Scientist: An arginine at the end of a helix stands out on this target, with a binder loop and strand gathered around it. The target is the bacterial general secretion pathway protein GspF, and the design is an 86-residue minibinder.

The target sequence is: MKKAHTLNELIDLVHEAVYEVDELRACLEHDDDEASTYTPYLDDLDRMLRDLHEAMVSGRYAGVGGGEDLAFMPLFKKHERAIPFRELLRTINATHREGYEA

The starting binder is: MKIKKNPKGNIFTVIDDDGNKFKFLKSKKRPRVFVLVQPSEKSSDPFPFWLLIPTDADLDDEEELLELVDEAVELLKEEGITVLGR

Predicted starting complex, target first:
Amino acid sequence: MKKAHTLNELIDLVHEAVYEVDELRACLEHDDDEASTYTPYLDDLDRMLRDLHEAMVSGRYAGVGGGEDLAFMPLFKKHERAIPFRELLRTINATHREGYEA
Amino acid sequence: MKIKKNPKGNIFTVIDDDGNKFKFLKSKKRPRVFVLVQPSEKSSDPFPFWLLIPTDADLDDEEELLELVDEAVELLKEEGITVLGR
């Protein structure tokens, strides 16, 4: 998955990540076999991604290329194997850290 | 080999003869599954691993479900994870 080319594309990736959390949570609502114990990050990740998305759409996002990780990266690193859409989150963070794809 | 399905019909669990568990969570809105792979307790690294697999497979079809198990194992190999007995 390559980095976003524009802010609008980056916003779309973040919105997709919010959708992925919602979908995974919905699938797990019907699981009585402890699968949800392996996704302890869901509520925190949902909040962080929604905050990021809102910042981006409201003009409060500082921009890309600053060389720093996004706020969700400590949570991501702790739970990486347990996140089925980890490549999407890596792509979002890479765009944020490094700047847009040429 | 044991196959289980939850009452809602959206979660399918395959437990192989080595004790590896593959739990497939069917997405309603997109043609894909979330997969929880719980390695066997006999494994040296029994940490669970989640995958996302694009697929139109009919999970009620045992042959198609078992093909997804094979695909999950291949994806884990690509990430450097070996599943016991596979």

How do they fit together?

Colleague: That arginine is target R81. Beside it lies a nonpolar patch formed by target L24, C27, L28, A82 and P84, with acidic residues such as E16, E20 and D31 around the margins. All structures and binding outcomes here are computed, and none is measured.

Scientist: The first trial is F49T, on the binder's fifth strand. What happens?

Colleague: Predicted binding is improved, and this becomes the running best. F49 rests against target R81 and R86, whereas T49 hydrogen-bonds to R81. Binder Q38 also gains contact with target Y38, and binder I81 with target R81. Threonine is compact and branches near the backbone, which may suit this strand.

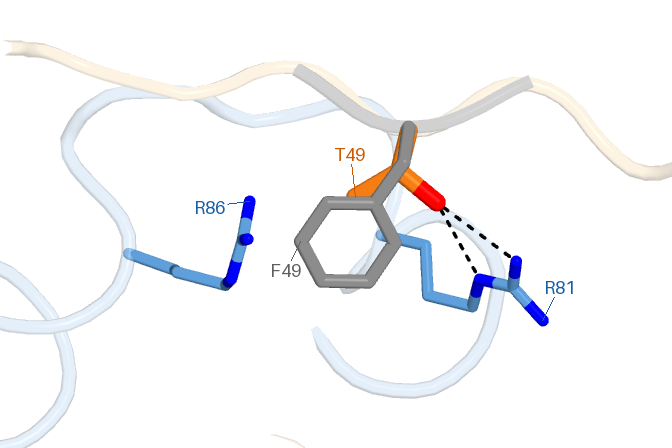
F49T beside target R81 and R86, with the old side chain gray, the new one orange and target residues blue. Only one of the repeated predictions is pictured each time, with dashes for its possible hydrogen bonds; the discussion ignores those that don't recur across predictions.

Scientist: What about F47W in the neighboring loop?

Colleague: Predicted binding is essentially unchanged, so F47 stays. Tryptophan keeps the backbone hydrogen bond to target R81 and adds packing against it, but binder Q38 loses contact with target Y38. The gain and loss may cancel.

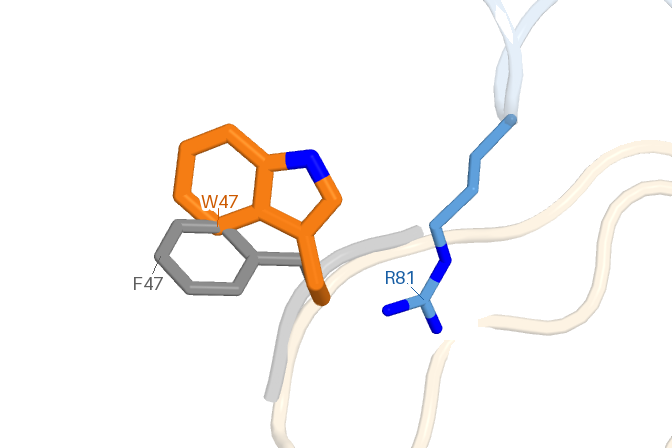
F47W beside target R81.

Scientist: And T49I?

Colleague: It is predicted to be harmless, with no gain, so T49 stays. Packing replaces the hydrogen bond to target R81, and binder I81 loses touch with that arginine. Isoleucine branches like threonine, suggesting that shape matters more here than the hydrogen bond.

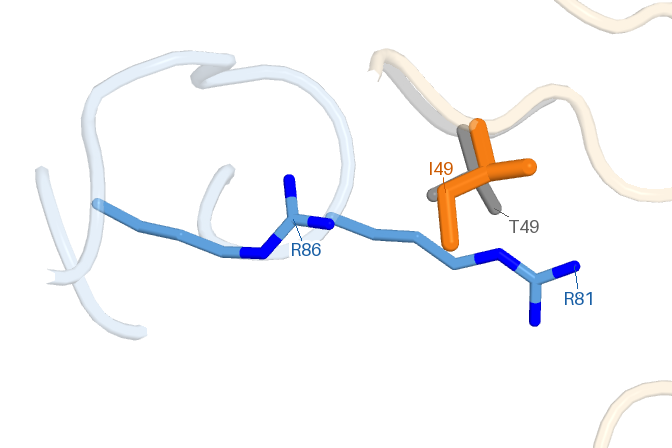
T49I with target R81 and R86.

Scientist: How do the loop changes D45W and I81W fare together?

Colleague: They come out behind in the prediction and are dropped. Binder W81 still lies against target R81, but W45 gives up aspartate's salt bridge to it and finds no stable partner. Binder F47 and T49 also lose their hydrogen bonds to it. The large rings may crowd this area, though neither can be blamed alone.

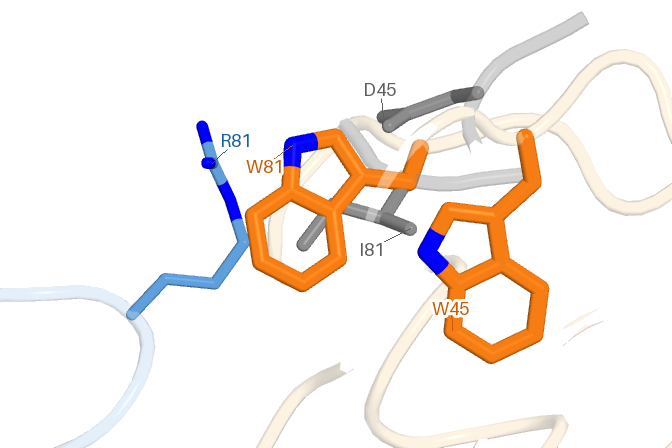
D45W and I81W around target R81.

Scientist: What does K8Q do near target H30?

Colleague: It ties with the running best in the prediction and is set aside. Glutamine still touches H30 but lacks lysine's hydrogen bond. Binder K21 gains a salt bridge to target E34, while binder N6 loses its hydrogen bond to H30's backbone and binder K23 its bridge to target D33.

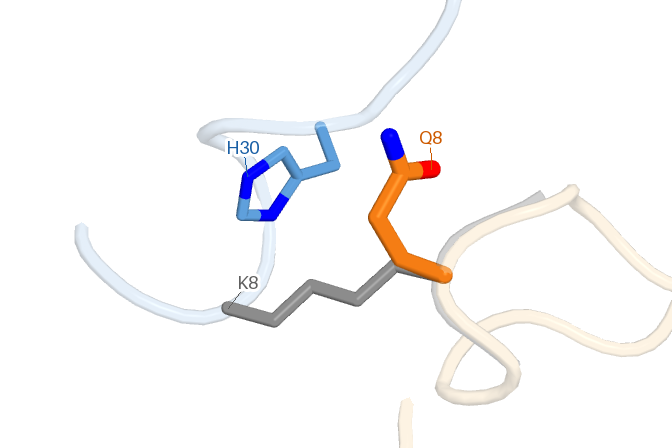
K8Q next to target H30.

Scientist: And L51M, on the fifth strand?

Colleague: It is computed to be unfavorable, so L51 remains. Either side chain only grazes target P84 and R86, and binder R32 even gains a salt bridge to target E23. The contacts do not explain this result.

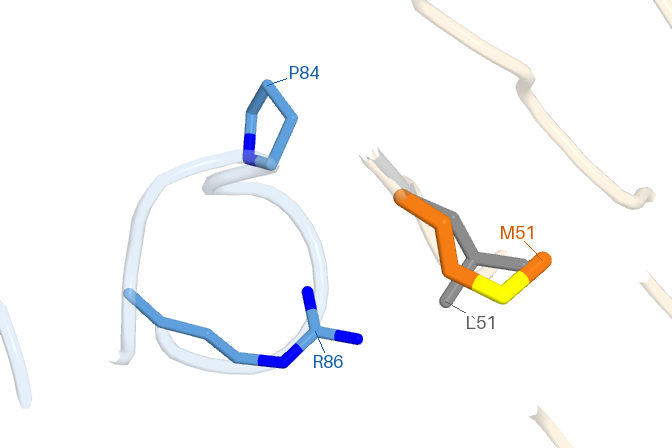
L51M with target P84 and R86.

Scientist: What about its neighbor, with L52H?

Colleague: Predicted binding is about the same, and L52 stays. Histidine keeps leucine's contact with target P84 and reaches F85, while binder R30 gains a salt bridge to target E23. Perhaps offsetting this, binder N6, K23 and Q38 lose interactions with target H30, D31 and Y38, respectively.

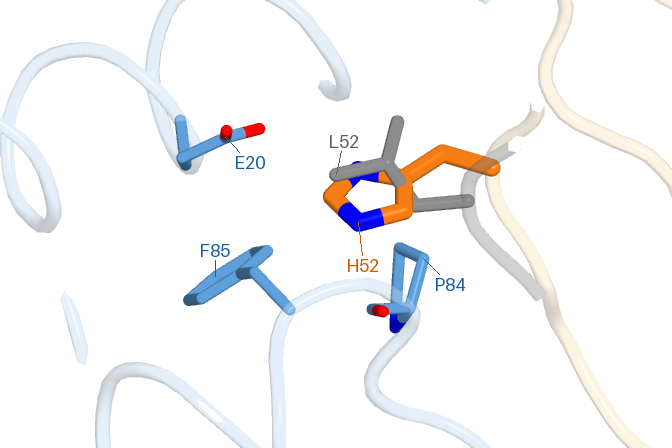
L52H with target E20, P84 and F85.

Scientist: How does F34L do on the fourth strand?

Colleague: It is predicted to destabilize the complex greatly and is rejected. Phenylalanine spans target E23, L24, C27 and P84, while leucine reaches only L24 and P84. The broad, flat ring probably covers this helix face in a way that a smaller nonpolar side chain cannot.

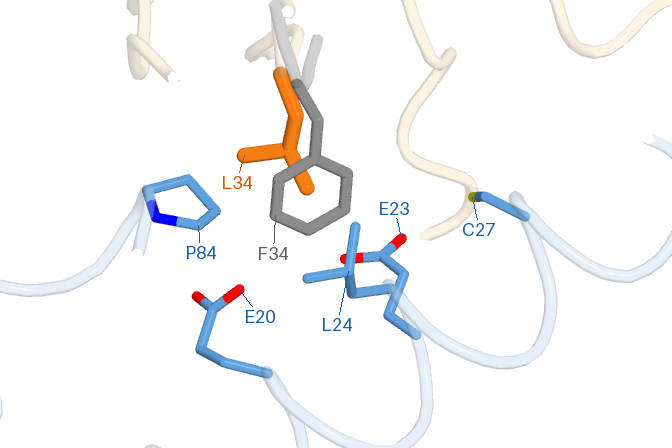
F34L among target E20, E23, L24, C27 and P84.

Scientist: And the loop change R30F?

Colleague: Predicted binding is reduced, so R30 stays. Phenylalanine preserves the packing against target Y19 but cannot form arginine's salt bridges with target E16 and E20. Positive charge seems to suit this acidic stretch of helix.

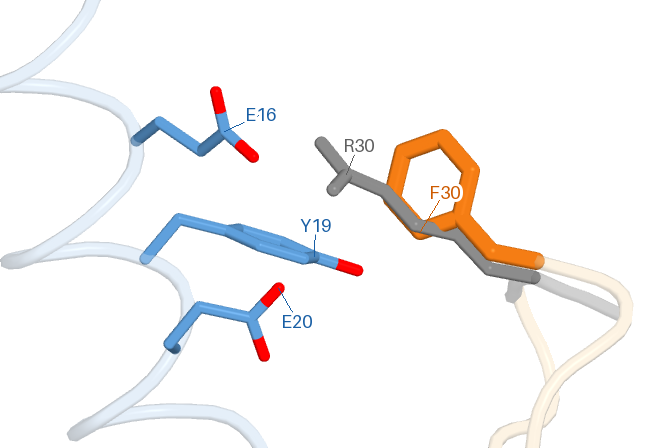
R30F with target E16, Y19 and E20.

Scientist: What comes of pairing K8A with F47E?

Colleague: The pair is predicted to be helpful and joins T49 in the running best. A8 still touches target H30, without lysine's hydrogen bond. E47 keeps the backbone hydrogen bond to target R81 and adds packing and a salt bridge there. Matching charges could help, but this trial cannot apportion the credit.

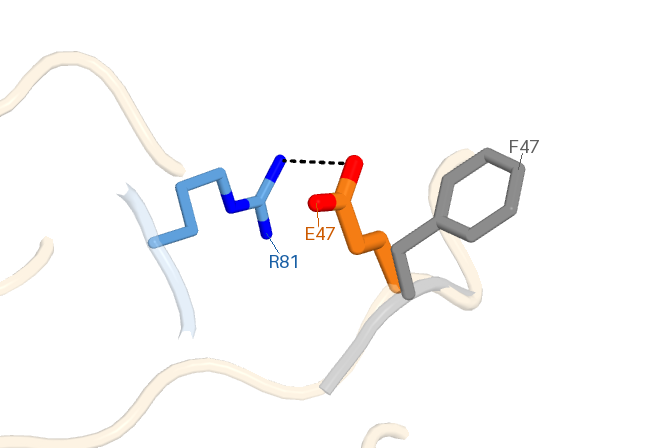
F47E beside target R81.

Scientist: And T49E together with W50H?

Colleague: That pair is predicted to be harmful and is dropped. E49 trades threonine's hydrogen bond for packing against target R81 and salt bridges to R81 and R86, while binder I81 loses its contact. H50 keeps the binder's backbone bonds, still touches target A82 and P84, and hydrogen-bonds to the backbone of target A82 instead of Y38. However, tryptophan's packing against target L24, L28, A35 and T39 disappears. Either change could be responsible.

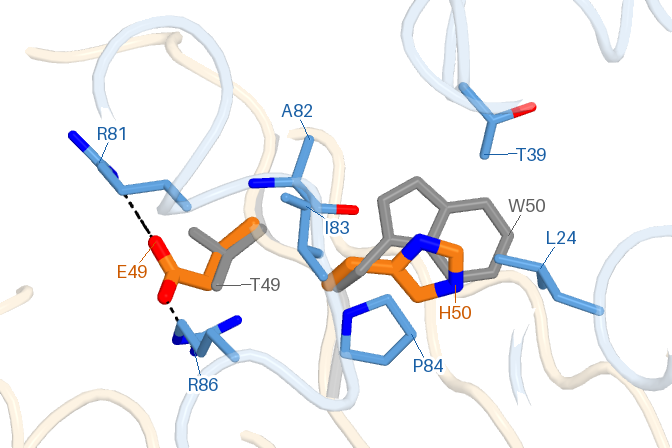
T49E and W50H with target L24, T39, R81, A82, P84 and R86.

Scientist: What does T49D do alone?

Colleague: It comes out behind in the prediction, so T49 remains. Aspartate replaces the hydrogen bond to target R81 with packing and a salt bridge. It generally suits strands less well than threonine or isoleucine, which may outweigh the attraction.

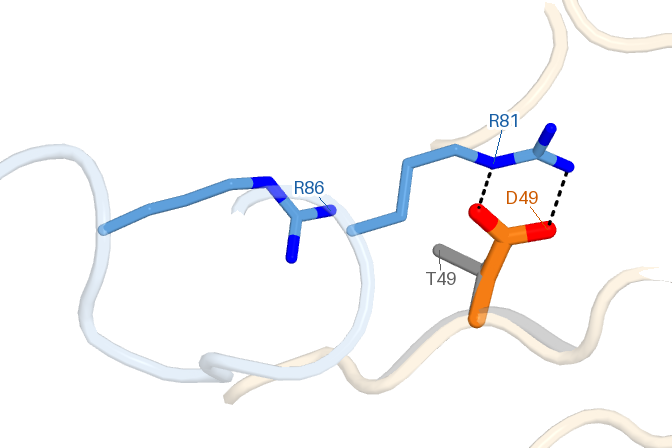
T49D with target R81 and R86.

Scientist: And W50M alone?

Colleague: It is predicted to stabilize the complex and enters the running best. Methionine retains packing against target L24, T39, A82 and P84, plus backbone hydrogen bonds to R81 and R86. It gives up contact with target L28 and A35 and the bond to Y38's backbone. A slimmer nonpolar side chain may fit more comfortably despite touching less.

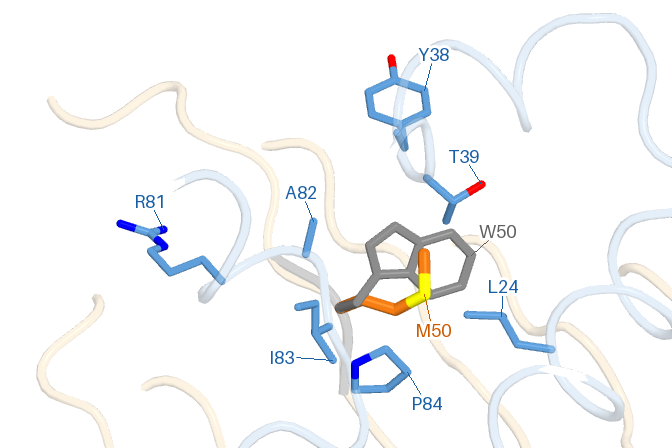
W50M among target L24, Y38, T39, R81, A82 and P84.

Scientist: How about L25F on the third strand?

Colleague: It is computed to be neutral, so L25 stays. The ring keeps leucine's contacts with target C27 and L28 and extends to D31 and A35. Leucine apparently covers enough already.

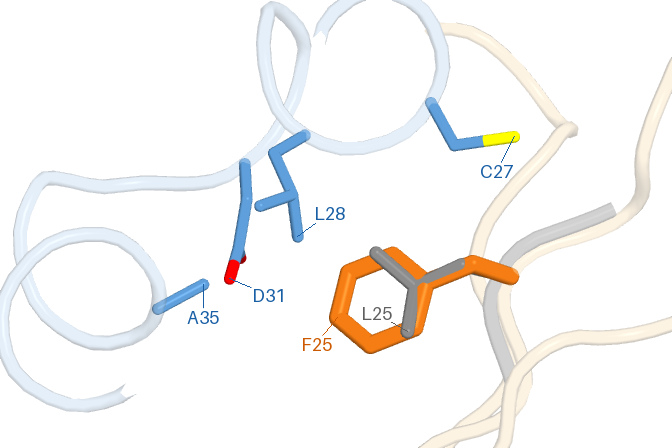
L25F with target C27, L28, D31 and A35.

Scientist: What happens with E47D?

Colleague: Predicted binding is effectively unchanged, and E47 is retained. The shorter acid keeps the backbone hydrogen bond to target R81 but loses the packing and salt bridge, while binder N6 gains a bond to target H30's backbone. This cautions against crediting that salt bridge alone for the earlier gain from K8A with F47E.

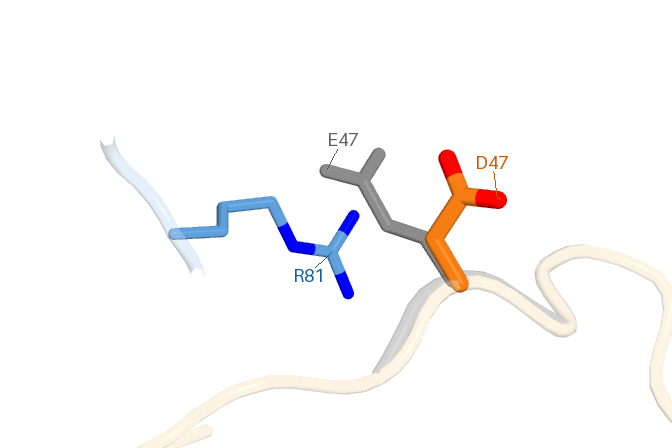
E47D beside target R81.

Scientist: And K21H combined with M50F?

Colleague: Together they are predicted to be harmless but no better, so neither is kept. Binder K21 only brushes target E34, and H21 has no lasting contact. F50 reproduces methionine's packing and backbone bonds, suggesting that a modest nonpolar ring also fits.

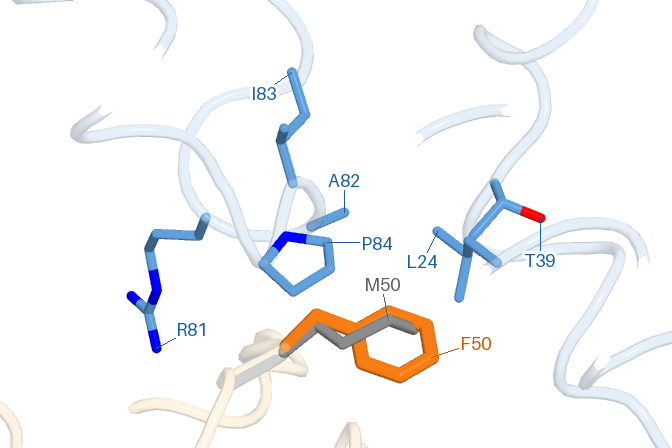
M50F among target L24, T39, R81, A82 and P84.

Scientist: What does D45Q do?

Colleague: It draws level in the prediction, and D45 stays. Glutamine loses the salt bridge to target R81 without a stable replacement. That bridge seems dispensable in this design, perhaps because binder E47 also pairs with the arginine.

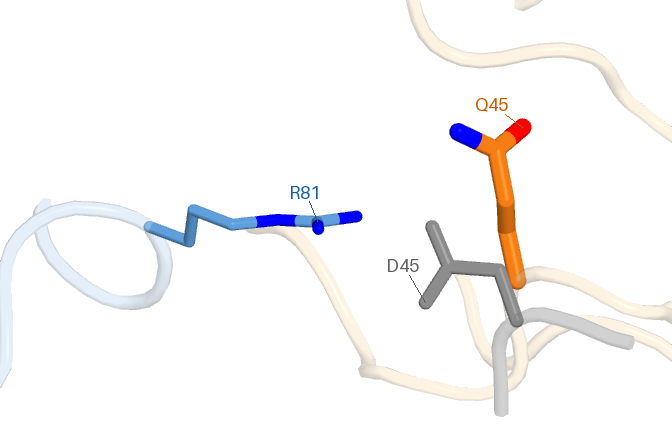
D45Q near target R81.

Scientist: And the binder loop change I81Y?

Colleague: Predicted binding is much the same, so isoleucine remains. Tyrosine leans against target R81 as isoleucine does, and its ring and hydroxyl bring no evident advantage.

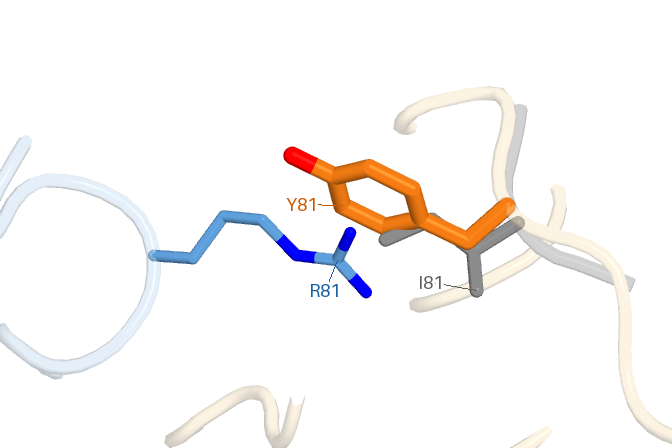
Binder I81Y beside target R81.

Scientist: Which design is best overall?

Colleague: The one carrying K8A, F47E, F49T and W50M. It comes out far ahead of the start in the prediction, and its interface is modelled with confidence.

Its sequence is: MKIKKNPAGNIFTVIDDDGNKFKFLKSKKRPRVFVLVQPSEKSSDPEPTMLLIPTDADLDDEEELLELVDEAVELLKEEGITVLGR

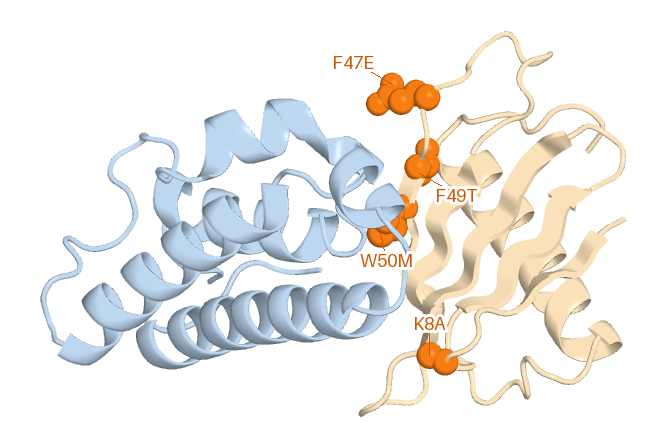
The final complex, with the target pale blue, the binder pale orange and side chains that differ from the start as orange spheres.

Scientist: So what does this target want from a binder?

Colleague: The predictions favor a well-fitted nonpolar center over target L24 and P84. That means phenylalanine at binder position 34 and methionine, or possibly phenylalanine, at 50, whose backbone bonds to target R81 and R86. Leucine suffices at binder 25 and 52, and is preferred to methionine at 51.

Around that center, they favor arginine at binder 30, facing target E16 and E20, and threonine or isoleucine at binder 49, beside target R81. An acid at binder 47 does well in combination with alanine at 8.

In the binder, they argue against shrinking F34 to leucine, replacing R30 with an uncharged ring, placing tryptophans at both 45 and 81, or putting an acid at 49, whether aspartate alone or glutamate with histidine at 50. An added contact or salt bridge is no guarantee of better predicted binding, and the side chain apparently must also suit its backbone and the space available.